The target is an SCP2 domain-containing protein from Hyphomicrobiales, possibly a single domain of it.

Target sequence: MTPSPDATDDAVTRAFAGLPALLDEAPRLVARGRLLDCDCLIGPMARPFHAAIRAGRIVELAPSPVLMRSWRFSYRATPQAWSAYWQAEPKPGWHDLLALTKRGEAVLEGDLHPFMAHLQYFKDLLALPRQHFAAAVS

Starting nanobody, numbered sequentially rather than by an antibody scheme: EVQLVESGGGLVQPGGSLRLSCAASGGDTTFDLVGWFRQAPGKEREFVAAIIPDLGLSAYADSVKGRFTISADNSKNTAYLQMNSLKPEDTAVYYCAKWNGTTGDDWGQGTLVTVSS

The predicted pose of the binder on its target:
């Protein structure tokens, strides 16, 4: 049985909410971001999280609404796109953060310096839920 | 497998200019996102500039803003870094990096830039 759109949105929101804990279990990834201090928006298109990253660790992750919070860049995608991206073997076109933007499923905006300067960090960070996501929604 | 080859490095006087090139061959040669990084002796590799050509969006390290310009030409599978008003502090090995959506980013072997009076 295919999960409802609301169930997918809930699972994606939970996956993002758990991201700081996953990152704490990934010391090599934290070390990769040791020079990164950045506030950014990441998450579902309509209800992203505000992440405060300091020395590669998420020191605060605040759910929407994110009013009165400044941020450098935003990467937001539909819950369907996150679900597809987090499959163990994502289909072509759903496997890559920039492919998602080309499909119109994600929006990358703002001051992109931190994202571009730390590409591998953000690729690995946003892929962390892949470890457990498919099992959690099945 | 894509291969990236940097060129255009060399020895230049302070205030001079160089244009670095990064040519992609083999594999997927399209630059969806391409960047330049540099590493000086005894220092960590640092971000210099990057561009997403399809969106016309670019970013620069503060130390190079106004002096360096990144561009890419996907019809030639080549990215460029125009470096003007060079300073001794710009001395480093410069690396090109290309976004790879299926594995880690692809990197070139580097080209040495020396700025010395």
């Amino acid at each position: 049985m295919t999960p409802s759109p609301d169930a997918t949105d809930d699972a994606v929101t939970r996956a993002f909410a758990g991201l700081p804990a996953l990152l704490d279990e990934a010391p090599r990834l934290v070390a990769r971001g040791r020079l990164l201090d950045c506030d950014c928006l990441i998450g579902p298109m309509a209800r992203p999280f505000h992440a405060a990253i300091r020395a590669g660790r998420i020191v605060e992750l605040a759910p929407s609404p994110v009013l009165m919070r400044s941020w450098r860049f935003s990467y937001r995608a539909t819950p369907q796109a996150w679900s597809a991206y987090w499959q163990a073997e994502p289909k072509p076109g759903w496997h890559d953060l920039l492919a998602l933007t080309k499909r119109g499923e994600a929006v990358l905006e703002g001051d992109l310096h931190p994202f571009m300067a730390h590409l591998q960090y953000f690729k690995d960070l946003l892929a962390l839920p892949r470890q457990h996501f498919a099992a959690a929604v099945s | 497998e894509v291969q990236l080859v940097e060129s255009g490095g060399g020895l230049v006087q302070p205030g001079g200019s160089l244009r670095l090139s990064c040519a992609a061959s083999g594999g997927d040669t399209t630059f969806d996102l391409v960047g330049w990084f540099r590493q000086a002796p005894g220092k960590e590799r640092e971000f210099v500039a990057a561009i997403i050509p399809d969106l016309g969006l670019s970013a620069y390290a503060d130390s190079v803003k106004g002096r360096f310009t990144i561009s890419a030409d996907n019809s030639k599978n080549t990215a460029y870094l125009q470096m003007n008003s060079l300073k001794p502090e710009d001395t480093a090995v410069y690396y090109c990096a290309k976004w790879n959506g299926t594995t880690g980013d692809d990197w070139g072997q580097g080209t040495l830039v020396t700025v010395s009076s």

Every structure and binding effect described here is a computed prediction, not a measurement.

The D32Y and G101K variant is predicted to be a far worse binder than the starting nanobody, our first template. In CDR1, D32 forms a salt bridge with target K102, while G101 in CDR3 grazes target H95 and D96. The swaps remove that charge pair and put a long side chain where there was none. No reliable pose emerges, so their effects cannot be separated.

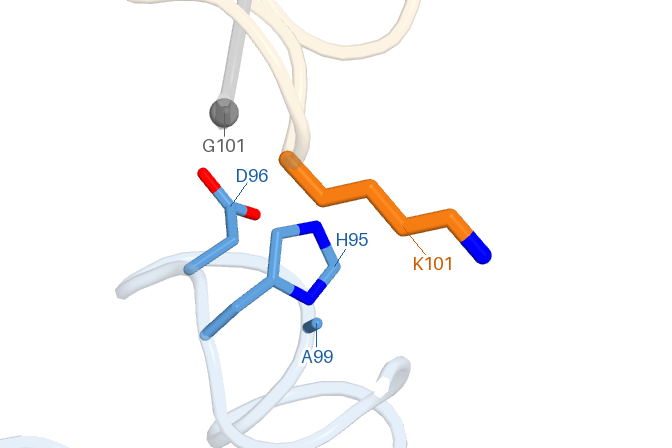
G101K is overlaid on the earlier pose near target H95, D96 and A99, with the old side chain gray, the new one orange and target residues blue. Only one of the repeated predictions is pictured each time, with dashes for its possible hydrogen bonds; only those that persist from model to model count as bonds in the text.

The thing to know about G101S with D105Y is that the pair greatly strengthens the predicted interaction. Serine's small, polar side chain hydrogen-bonds to target H95 and rests against target D96, while its backbone bonds to target K123. Further along CDR3, Y105 trades the aspartate's salt bridge with target K123 for a hydrogen bond to the backbone of target M116. Binder W99 also shifts toward target Q120. The new bonds plausibly anchor the loop at two points, and both swaps enter the template.

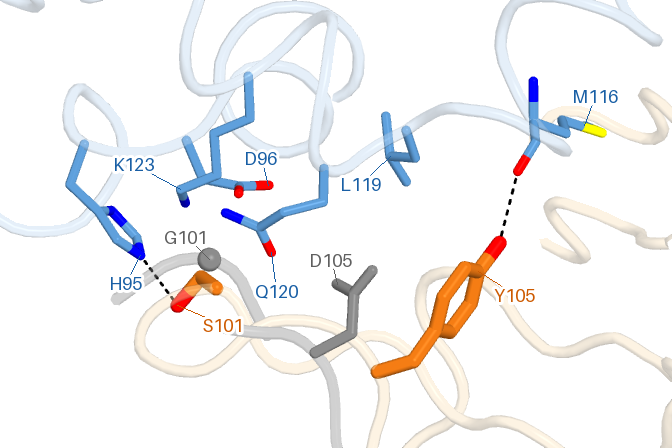
G101S and D105Y appear with target H95, D96, M116, L119, Q120 and K123.

Upon A50L and S101P, the complex is expected to form far less readily, and the model cannot place the binder reliably. A50 in CDR2 lies against target M116, where leucine may not fit. Proline at 101 lacks serine's hydroxyl and constrains the backbone. Either could be responsible.

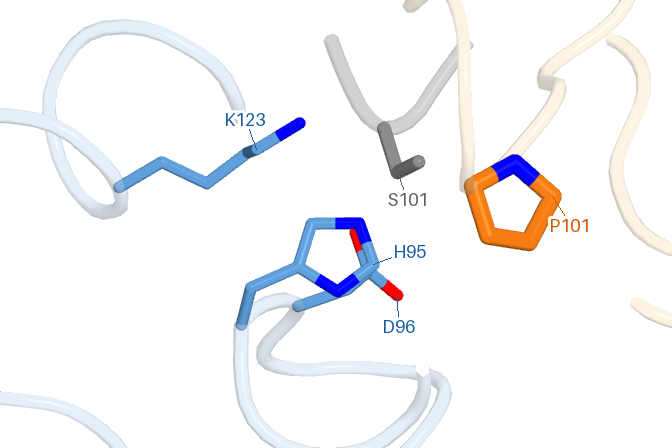
S101P is shown with target H95, D96 and K123.

S101G and Y105F versus the template: much weaker in prediction, with no dependable pose. Both swaps remove a hydroxyl, from the residues that bond to target H95 and the target M116 backbone. Phenylalanine keeps the ring, which suggests that the ring alone is not enough, at least when glycine returns at 101.

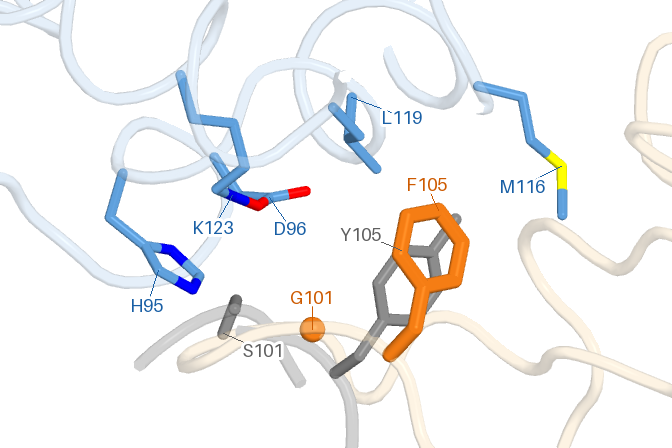
S101G and Y105F are shown with target H95, D96, M116, L119 and K123.

For W99F with T103I, both in CDR3, the computed call is far worse. W99 hydrogen-bonds to target D96 and lies against target L98, L119, Q120 and K123. Phenylalanine still touches D96, L98 and L119, but it is smaller and has no ring NH to donate a bond. Binder S101 also loses its bond to target H95. Position 103 only skims target Q120 either way, so the tryptophan is the likelier loss.

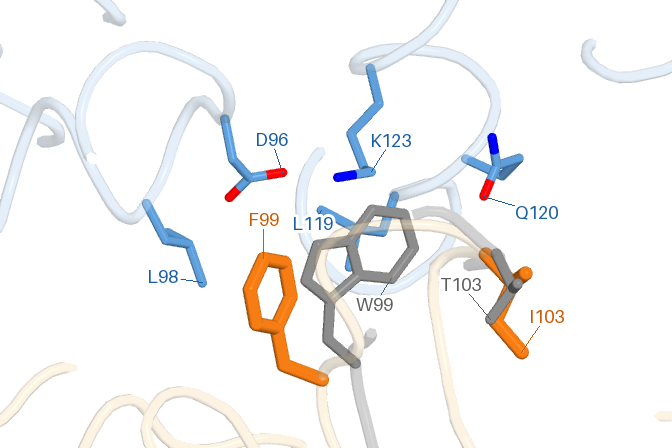
W99F and T103I appear with target D96, L98, L119, Q120 and K123.

Against this target, the T29A and D32M variant is a better predicted binder than the template. Neither residue at CDR1 position 29 makes steady contact. M32 gives up the salt bridge with target K102 and settles against target L98. An exposed salt bridge often contributes little because water competes for both charges, so covering a leucine may be worth more, though T29A could contribute indirectly. Both swaps are carried into the template.

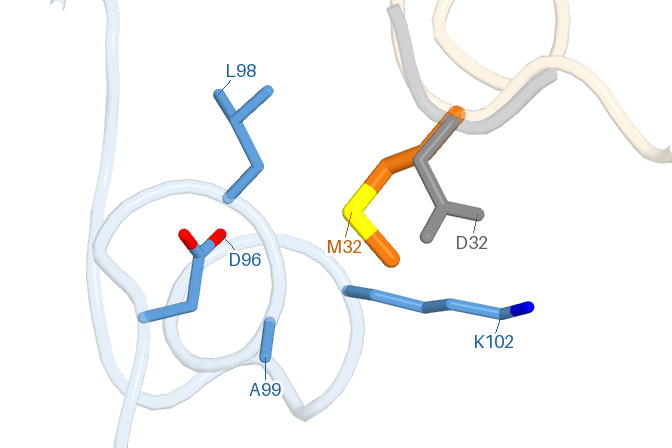
D32M is shown with target D96, L98, A99 and K102.

What matters about L33M with T103Y is that the pair weakens the modelled interaction. M33 in CDR1 keeps leucine's contacts with target L98 and M116 and adds target F115, while the Y103 backbone bonds to target K123. However, binder S101 loses its bonds to target H95 and K123, and binder W99 shifts away from target Q120. The new contacts apparently do not repay this rearrangement of CDR3.

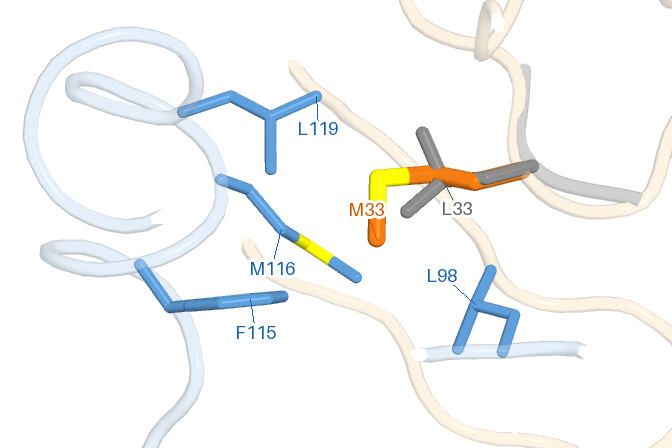
L33M appears with target L98, F115, M116 and L119.

With I51T and T103Y, the complex is predicted to form less readily. I51 in CDR2 has no steady target contact, and threonine only brushes target M116. Y103, like the threonine it replaces, hardly reaches target Q120. The contacts do not explain the decline.

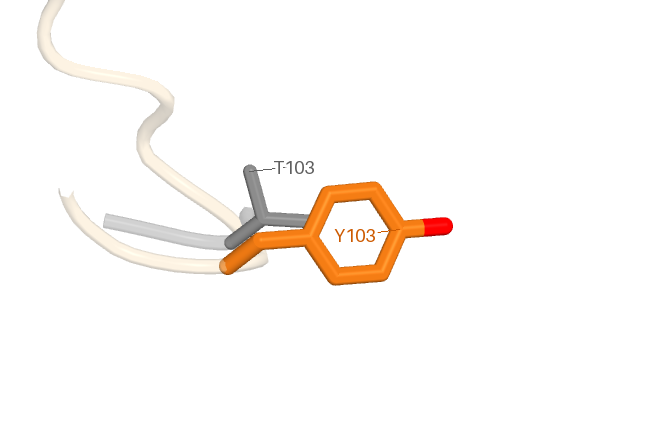
T103Y is shown with no target residue close enough to draw.

A59V and W99F versus the template: far weaker as computed, and no trustworthy pose. A59 in CDR2 sits against target L112 and H113, where a branched side chain may be crowded. Phenylalanine again removes the donor that binder W99 offers to target D96. The earlier W99F variant kept a pose, so valine may add a problem of its own.

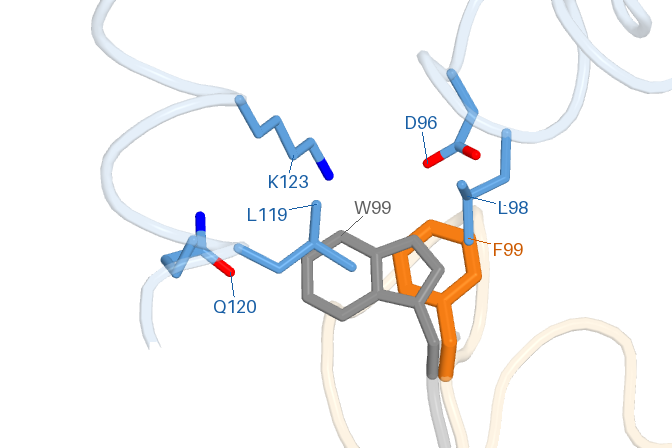
W99F is overlaid on the earlier pose with target D96, L98, L119, Q120 and K123.

On L57T with Y105R, the predicted verdict is far worse. L57 in CDR2 makes a hydrophobic contact with target L112, which the shorter, polar threonine is less suited to cover. Arginine replaces the tyrosine that bonds to the target M116 backbone and could bring positive charge near target K123. The model settles on no pose, so both explanations are inferences.

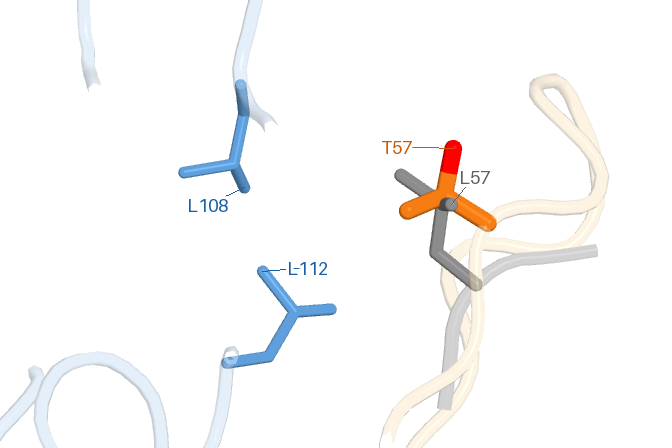
L57T is shown with target L108 and L112.

The L33F and W99E variant is expected to bind the target far worse than the template. F33 keeps target L98 and M116 and adds target L119, but E99 retains only a glancing contact with target K123. Binder S101 also loses target H95 and D96. A carboxylate is probably a poor replacement for a large ring that covers leucines and bonds to an aspartate.

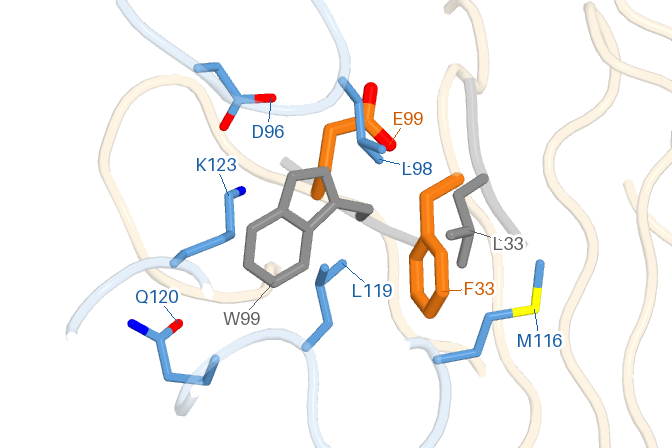
W99E and L33F appear with target D96, L98, M116, L119, Q120 and K123.

The point about I52L with Y105L is that the pair sharply weakens the predicted interaction. L52 in CDR2 keeps target M116 and adds target L98. L105 touches target L119 and makes a backbone bond to target Q120, but tyrosine's bond to the target M116 backbone is gone. Binder L33 slips off target M116 and binder A59 off target L112, suggesting that the new hydrophobic contacts come with a poorer overall fit.

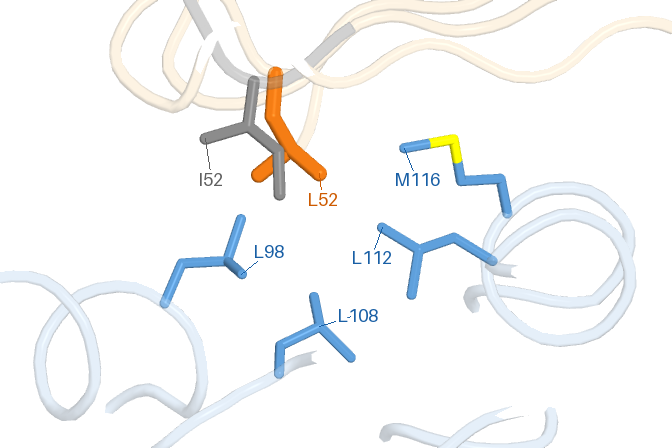
I52L is shown with target L98, L108, L112 and M116.

Upon A59W and Y105V, the modelled complex forms far less readily and has no convincing pose. Tryptophan is probably too large for alanine's place against target L112 and H113, and valine cannot supply tyrosine's side-chain bond to target M116.

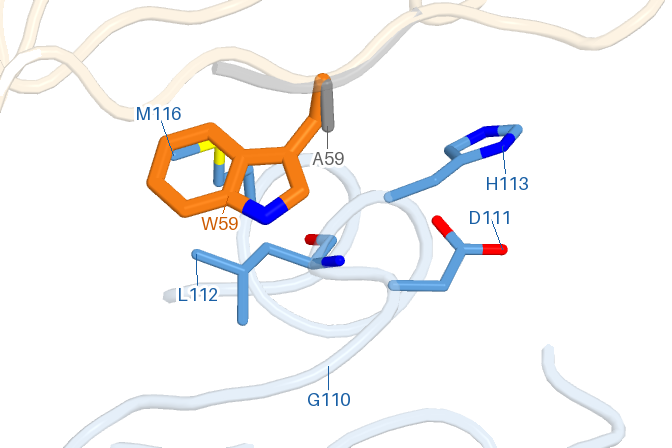
A59W is overlaid on the earlier pose with target G110, D111, L112, H113 and M116.

A59D and G104F versus the template: much weaker by prediction. The binder adopts a different pose, in which D59 leaves target L112 and H113, bonds to the backbone of target L67 and forms a salt bridge with target R69. G104 in CDR3 skims target Q120, whereas F104 has no steady partner. The original site may reject charge at 59 or bulk at 104, and a salt bridge elsewhere does not compensate.

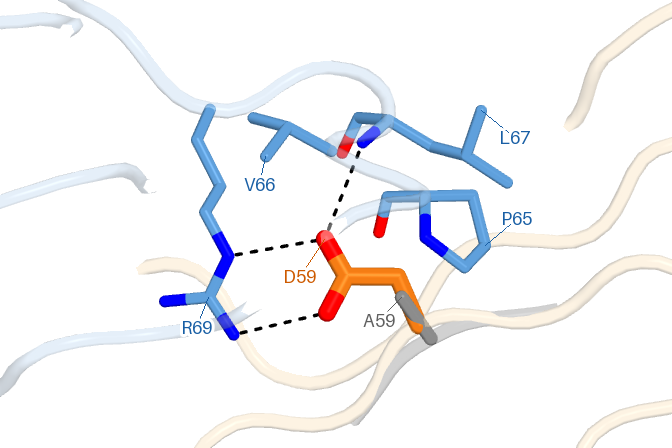
A59D appears with target P65, V66, L67 and R69, with the old binder laid onto the new pose.

For S101E with G104N, the computed call is far worse. E101 still bonds to target H95 but places its negative charge close to target D96. N104 gains a hydrogen bond to target Q120, while binder Y105 loses its bond to the target M116 backbone. Repulsion and a displaced loop plausibly outweigh the gain.

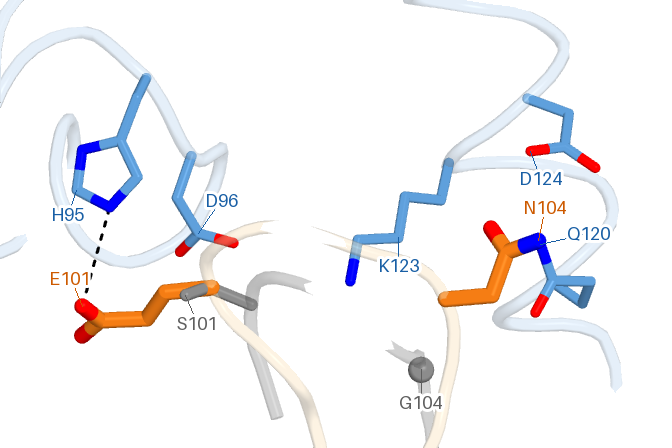
S101E and G104N are shown with target H95, D96, Q120, K123 and D124.

The M32I and S101N variant is a worse predicted binder than the template. I32 keeps methionine's contact with target L98. N101 keeps the backbone bond to target K123 but now bonds to the backbone of target H95, and binder W99 loses its bond to target D96. Even a modestly larger neutral residue at 101 may disturb its neighbor, although the isoleucine's effect is not isolated.

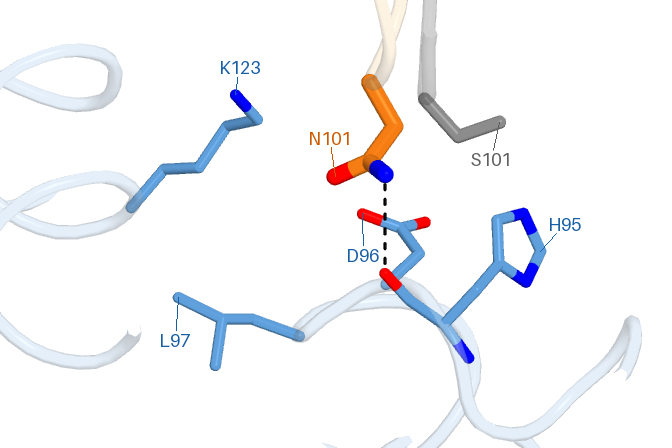
S101N appears with target H95, D96, L97 and K123.

The thing to know about S101K with G104M is that the pair greatly weakens the expected interaction, leaving no reliable pose. Lysine might seem a match for target D96, but it replaces serine's short-range bond to target H95 and could approach the like charge of target K123. Methionine adds bulk beside target Q120 and may restrict a loop that glycine leaves flexible.

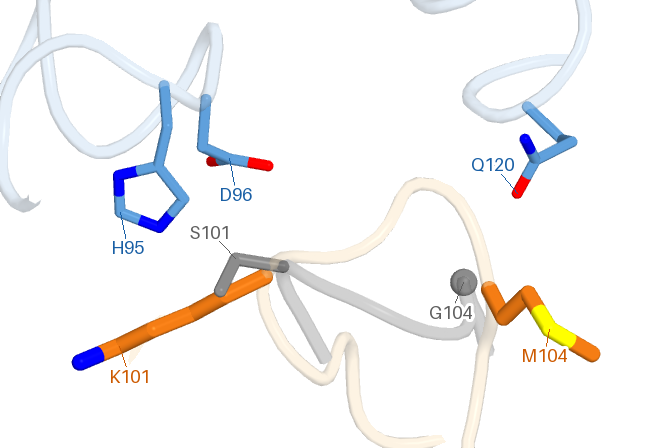
S101K and G104M are overlaid on the earlier pose with target H95, D96 and Q120.

The best design overall carries T29A, D32M, G101S and D105Y. It is predicted to bind far better than the start, with a confidently modelled interface.

Final sequence: EVQLVESGGGLVQPGGSLRLSCAASGGDATFMLVGWFRQAPGKEREFVAAIIPDLGLSAYADSVKGRFTISADNSKNTAYLQMNSLKPEDTAVYYCAKWNSTTGYDWGQGTLVTVSS

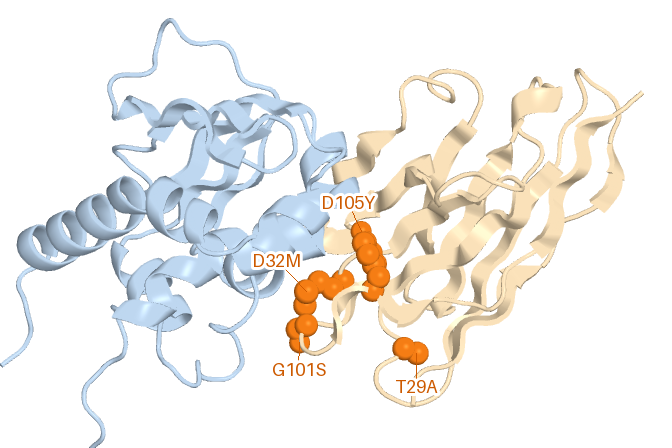
The final complex shows the target in pale blue and the binder in pale orange, with side chains that differ from the start as orange spheres.

The predictions favor hydrophobic cover for target L98, L112, M116 and L119, edged by well-placed hydrogen bonds. On the binder, M32 and L33 cover target L98, while L33, A50 and I52 surround target M116. Binder L57 and a small alanine at 59 meet target L112. Framework F47, against target H113, M116 and A117, and framework E44, paired with target R34, also contribute contacts but are never varied.

In CDR3, the predictions favor tryptophan at 99, which combines a broad ring with a donor for target D96. They favor a small hydroxyl at 101 for target H95, and tyrosine at 105 to reach the target M116 backbone. The starting salt bridges to target K102 and K123 appear dispensable.

The modelled results argue against bulk at binder positions 50, 59 and 104, charge at 59, 99 or 101, and extra contacts that displace the CDR3 hydrogen bonds. Because every variant combines two swaps, these preferences are inferences rather than isolated effects.